Reading a nanobody interface, one mutant at a time

A phenylalanine, with its flat and oily ring, sits in a loop of our target, a PilZ domain-containing protein from Alphaproteobacteria. Around it lie small polar residues, a glutamate and some arginines, and the binder facing this patch is a nanobody.

The target sequence, which may be one domain of the protein, is: MDERRTAIRMKVLKTGRIAVSEKAPKIECAVRNLSGSGACLQVHSGTFGIPREFELLLDGGLRHPCKVVWRTESRLGVSFA

The starting nanobody is: QVQLVESGGGLVQAGDSLRLSCAASGLTISTYSMGWFRQAPGREREFVASIKRSGSIYYGTDSVKGRFAISRDNAKNTMYLQMNSLKPEDTAVYYCAALDPDNPYYGDFYWGQGTQVTVSS

Co-folded model of the target and the binder:
């Protein structure tokens, strides 16, 4: 397989918002390595306050239920349900 | 063996201040992301504040921002939470937490056992 043509083809950062509940303020993030099955999210405000399950909101009204697979202090690896 | 030990909790009146301490052993706090959570009876554990390895600070809600201040003293290997203008809704068990940057299972926190804060009206 050509290394430049990996399964994750989008490296362009997109803005997204993390919705913990309908009443909580949304948390801004940058969407990295987006694929059909998951994404890496960059969360500048930190990941401590983000639960294991949440919705990722993208432009155009798109909503992705997410589960956290791994977490660093500023990044989340998520899978889409 | 990592241990995080909270202290400084107690019973106080609304408007009072408290300073919580989290003494760490088995890890060097300057190389971890550290934070505070709280849990009121019958509620899920809630994020309060964190301090990144870089020293950057984040707060969980606007209701604690401006009243609470997280800090650390690397020489004492201790993290603090200064809580001012306390309100009855701040009543909870407060836990310190550490996010291990080298843990192969990212997302796991080390947790303390908690210290009770009770604010009467």

Every structure and binding effect here comes from computation, not from measurement. Numbering runs sequentially along each chain, with no antibody scheme. Target residues are called so, and all others belong to the binder.

At the start, the phenylalanine, target F48, meets S33 of CDR1, framework residues F37 and F47, S50 of CDR2, and L99 and F109 of CDR3. R53 forms a salt bridge with target E73, and D108 forms one with target R52. Each mutant is built from, and compared with, the best design so far, called the working design.

Do G to I at position 35 and K to N at position 52 reduce affinity? Yes, predicted affinity falls. G35 in CDR1 grazes target F48, and K52 in CDR2 rests against target E73. The mutant has no reliable modelled pose, so its contacts are unknown. Isoleucine may crowd the ring, or asparagine may be a poor substitute for the long lysine. Neither is kept.

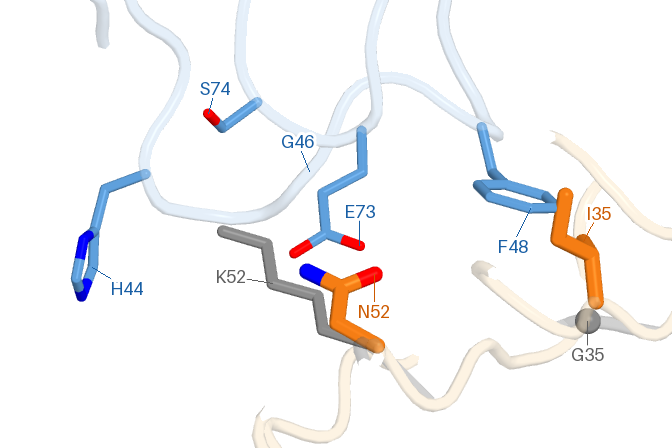
K to N at 52 and G to I at 35, overlaid on the earlier pose near target F48 and E73, with old side chains gray, new ones orange and target residues blue. In every panel, a dashed line is a polar contact in that particular model; the description keeps to bonds found in a majority of the models.

What do S to A at position 33 and K to Y at position 52 do to binding? They are predicted to enhance it. A33 gives up serine's hydrogen bond to target E73 but still touches it and target F48. Y52 reaches further than lysine, contacting target G46, F48 and E73 and hydrogen bonding to the backbone of target T47. A ring with a polar tip plausibly suits a loop offering both oily surface and exposed backbone. Both mutations enter the working design.

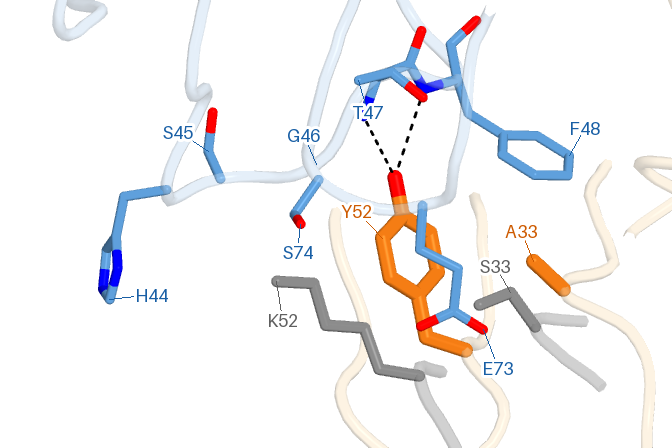
K to Y at 52 and S to A at 33, with target G46, T47, F48 and E73.

Is binding tighter, looser or the same with Y to G at position 52 and A to L at position 97? Looser, by prediction, and no convincing pose emerges. Glycine removes the ring and hydroxyl that engage the target loop. Leucine adds bulk in CDR3, where alanine just brushes target F48. Either could be responsible, and the working design stands.

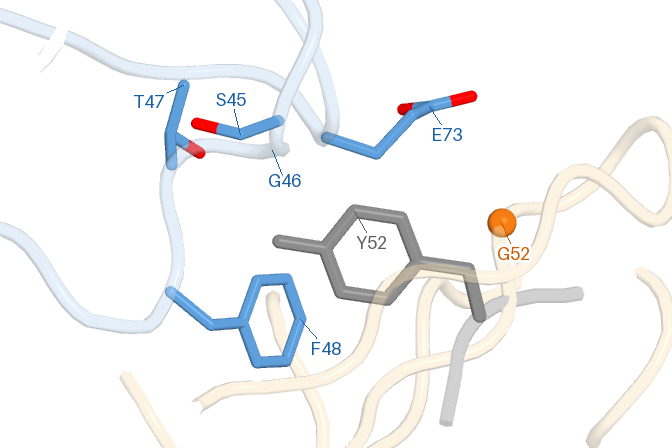
Y to G at 52, with target G46, T47, F48 and E73.

How is binding affected by G to Q at position 35 and G to D at position 107? Very negatively, the prediction says. G35 lies at the edge of target F48, while G107 in CDR3 skims target R52 and R71. Aspartate might seem a natural partner for arginines, but there is no trustworthy pose to show a salt bridge. Perhaps glutamine finds no room beside the ring. Both are dropped.

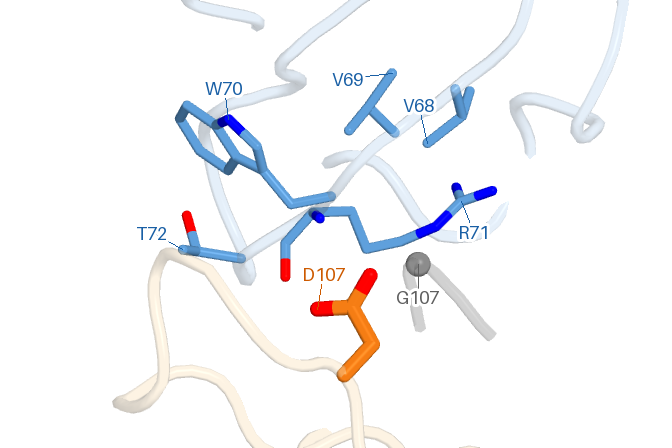
G to D at 107, overlaid on the earlier pose near target W70, R71 and T72.

Is the mutant with T to D at position 31 and N to R at position 103 worth pursuing? Not for binding, which is predicted to stay about the same. These CDR1 and CDR3 positions make no lasting contact with the target before or after, so the new charges presumably have nothing to pair with. The working design is unchanged.

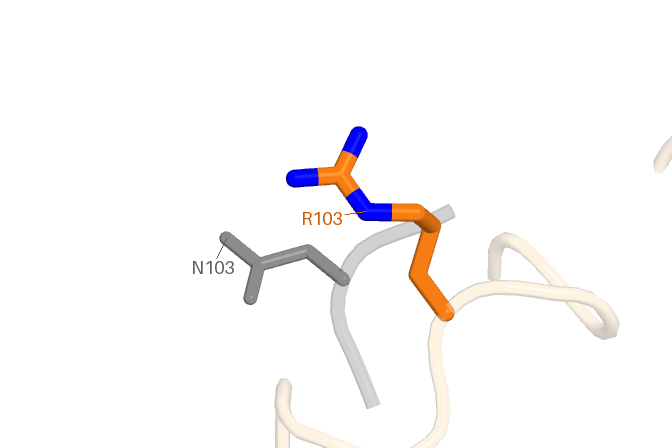
N to R at 103, with no target residue close enough to draw.

Do S to A at position 50 and Y to R at position 58 reduce affinity? No, computed affinity seems steady. Alanine sits against target F48 as serine does, suggesting that the hydroxyl is dispensable. In CDR2, Y58 leans on target S45, whereas arginine only grazes target H44 and S45. Y52 also loses its bond to the backbone of target T47. With no net gain, neither mutation is adopted.

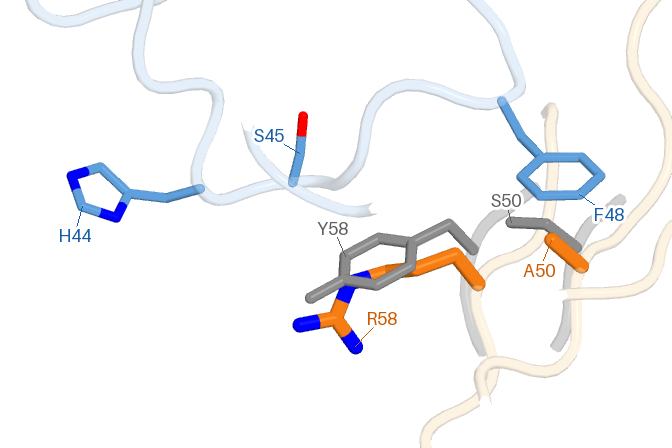
Y to R at 58 and S to A at 50, with target H44, S45 and F48.

What do A to G at position 33 and S to D at position 50 do to binding? They are predicted to impair it severely, leaving no dependable pose. Both original residues touch target F48, and A33 also touches target E73. Glycine takes away a methyl group, and aspartate would put a charge against a nonpolar ring, where shedding water is likely to be costly. The pair is discarded.

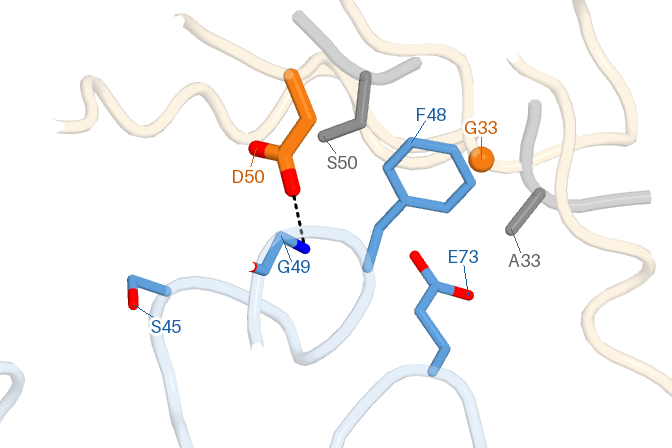
S to D at 50 and A to G at 33, with target F48, G49 and E73.

What is the verdict on S to N at position 56 and P to L at position 101? Tighter, as modelled. Neither original residue holds a steady contact. Now N56 in CDR2 hydrogen bonds to target E73, its amide a good match for a carboxylate, and L101 in CDR3 lies against target R71 and T72.

The neighbours adjust too. S54 gains a hydrogen bond to target E73, F37 reaches target G49, and A97 settles against target F48. R53 and P104 lose backbone hydrogen bonds to target E73 and R71 respectively, and F109 leaves target R71. The credit cannot be divided, and both mutations are carried forward.

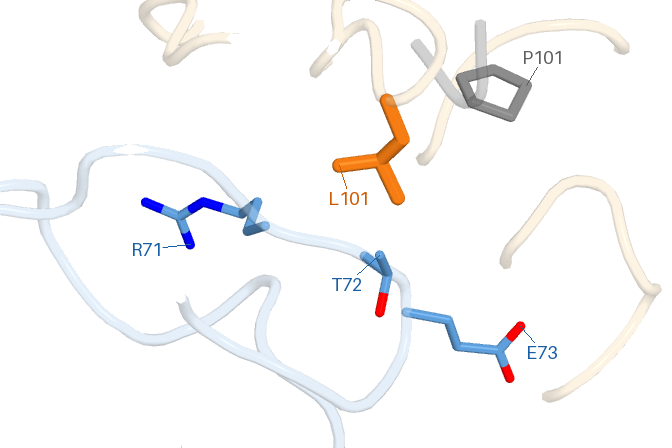
P to L at 101, with target R71, T72 and E73.

How is binding affected by Y to F at position 52 and A to Y at position 97? Predicted binding suffers greatly, and the mutant finds no reliable pose. Y52 now hydrogen bonds to the backbone of target T47 and F48, which phenylalanine's side chain cannot do. A97 already touches target F48, so a tyrosine there may not fit. Both explanations remain open, and neither mutation stays.

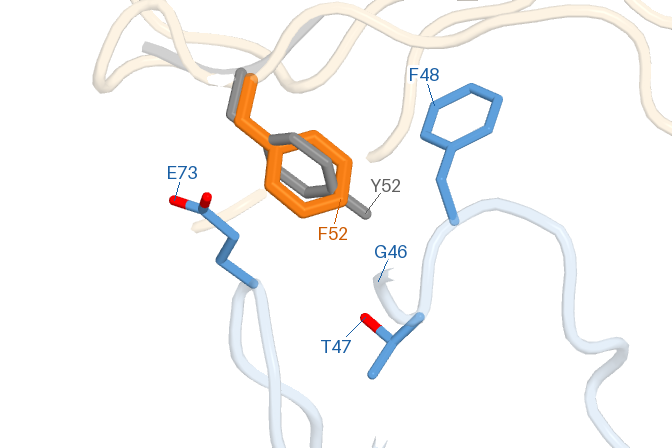
Y to F at 52, overlaid on the earlier pose near target G46, T47, F48 and E73.

Is the mutant with L to I at position 99 and G to A at position 107 worth pursuing? Yes, it is predicted to bind better. I99 keeps leucine's contact with target F48 but lets go of target R71, which F109 picks up again. Position 107 has no steady contact either way. The contacts do little to explain the gain, though a branched side chain and one less glycine might stiffen CDR3. Both join the working design.

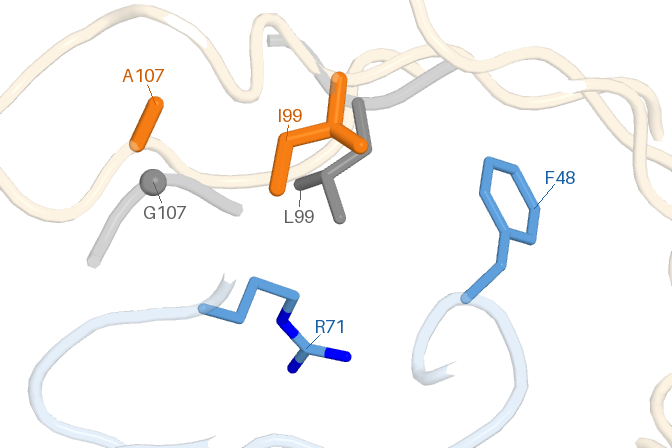
L to I at 99 and G to A at 107, with target F48 and R71.

Do S to N at position 50 and L to H at position 101 reduce affinity? Yes, predicted affinity drops sharply. N50 still touches target F48, but brings a larger polar group to the ring. H101 loses leucine's contact with target R71 and merely skims target E73. Y52 gains a hydrogen bond to the backbone of target E73, apparently too little to compensate. The working design holds.

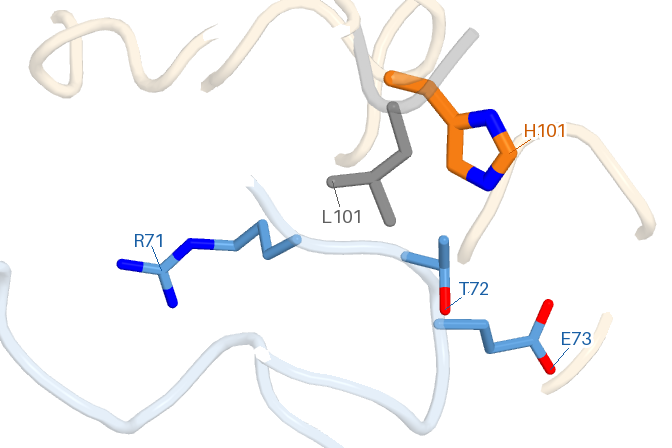
L to H at 101, with target R71, T72 and E73.

What do G to V at position 35 and S to L at position 50 do to binding? They badly impair it in the prediction, with no credible pose. G35 borders target F48 and S50 touches it. Oily side chains would suit the ring chemically, but they probably fill the space it needs. Neither is retained.

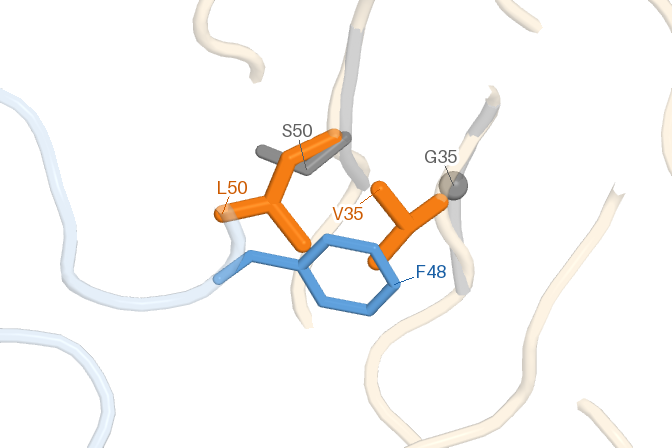
S to L at 50 and G to V at 35, overlaid on the earlier pose near target F48.

Do L to P at position 101 and F to Y at position 109 make binding tighter, looser or the same? Much looser, as computed. Y109 preserves the contacts with target F48 and R71 and adds a hydrogen bond to the backbone of target G49. Proline, however, leaves target R71 and hardly reaches target T72.

Elsewhere, A33 shifts from target F48 to E73, Y52 gains target G46, and I99 gains target R71, while S54 and N56 lose their hydrogen bonds to target E73. One new bond may thus come at the price of better ones. Both mutations are set aside.

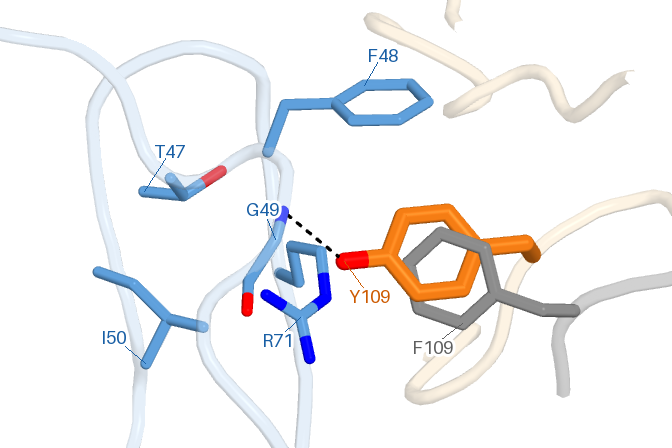
F to Y at 109, with target F48, G49 and R71.

How is binding affected by A to S at position 33 and Y to R at position 52? Predicted binding is far weaker, and no pose is convincing. Serine restores a polar group beside target F48, though the starting design accommodates that. Arginine could in principle pair with target E73, but probably cannot reproduce tyrosine's fit against the target F48 ring and the backbone of target T47 and F48. The working design keeps A33 and Y52.

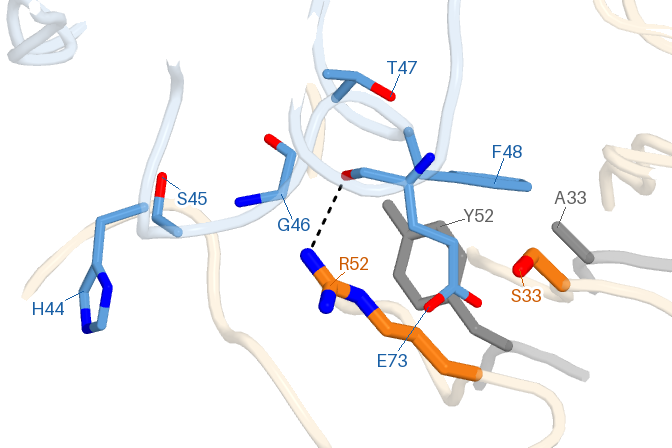
Y to R at 52 and A to S at 33, with target T47, F48 and E73.

Is the mutant with G to R at position 35 and A to G at position 98 worth pursuing? No, it is expected to bind far worse, and it lacks a dependable pose. Both original residues lightly touch target F48. Arginine would push bulk and charge toward the ring, while glycine may loosen the base of CDR3. Neither goes forward.

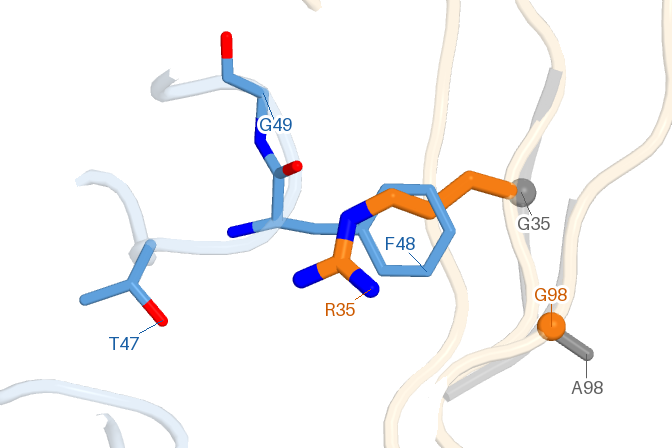
G to R at 35 and A to G at 98, overlaid on the earlier pose near target T47, F48 and G49.

Do Y to K at position 52 and N to S at position 56 reduce affinity? Yes, modelled affinity falls steeply, and no reliable pose remains. These returns to starting residues remove the tyrosine that grips the target loop and the asparagine that bonds to target E73. Since the starting design docks with both, the revised interface may have come to depend on their replacements. Y52 and N56 stay.

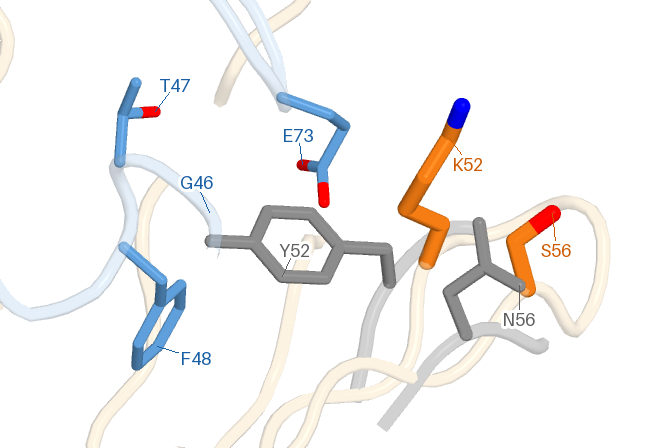
Y to K at 52 and N to S at 56, with target T47, F48 and E73.

What do A to W at position 33 and Y to N at position 58 do to binding? They are predicted to weaken it greatly, again without a trustworthy pose. Tryptophan is probably too large for alanine's place against target F48. Y58 by now touches target S45 and G46 and hydrogen bonds to target E73, a span that asparagine is unlikely to cover. Both are left out.

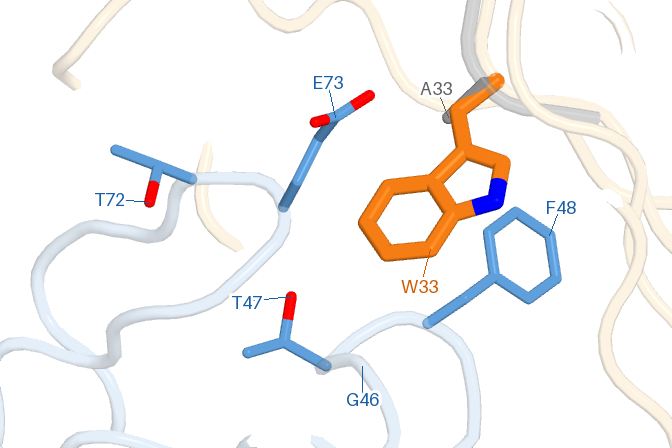
A to W at 33, with target F48, T72 and E73.

The best design overall therefore carries A33, Y52, N56, I99, L101 and A107. It is predicted to bind far better than the start, with moderate confidence in the modelled interface.

Its sequence is: QVQLVESGGGLVQAGDSLRLSCAASGLTISTYAMGWFRQAPGREREFVASIYRSGNIYYGTDSVKGRFAISRDNAKNTMYLQMNSLKPEDTAVYYCAAIDLDNPYYADFYWGQGTQVTVSS

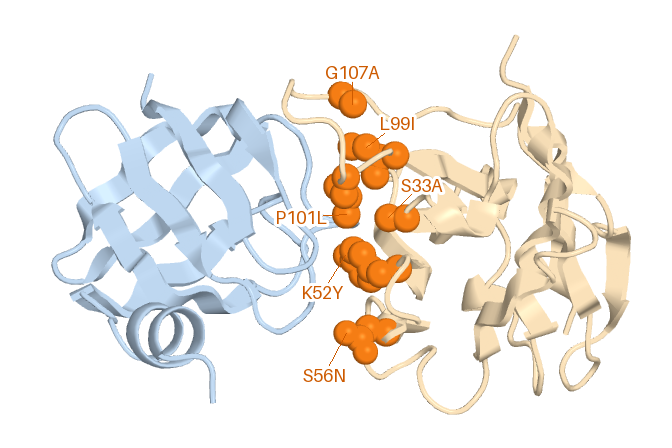
The whole final complex, with the target pale blue, the binder pale orange and side chains that differ from the start as orange spheres.

What does this target want? Because the mutations come in pairs, lessons about single positions are inferences. The predictions favor a mostly nonpolar pocket for target F48, walled by F37, F47, I99 and F109 and lined with small residues: alanine at 33 and 97, glycine at 35, and serine or perhaps alanine at 50. Around it they favor tyrosine at 52 to bond with the target loop's backbone, neutral hydrogen bond donors at 54, 56 and 58 for target E73, and nonpolar side chains at 101 and 109 against target R71.

The predictions argue against adding bulk or charge to the pocket's small residues, replacing Y52 or L101, and gaining one hydrogen bond by unsettling those to target E73. New charges away from the interface appear to buy nothing.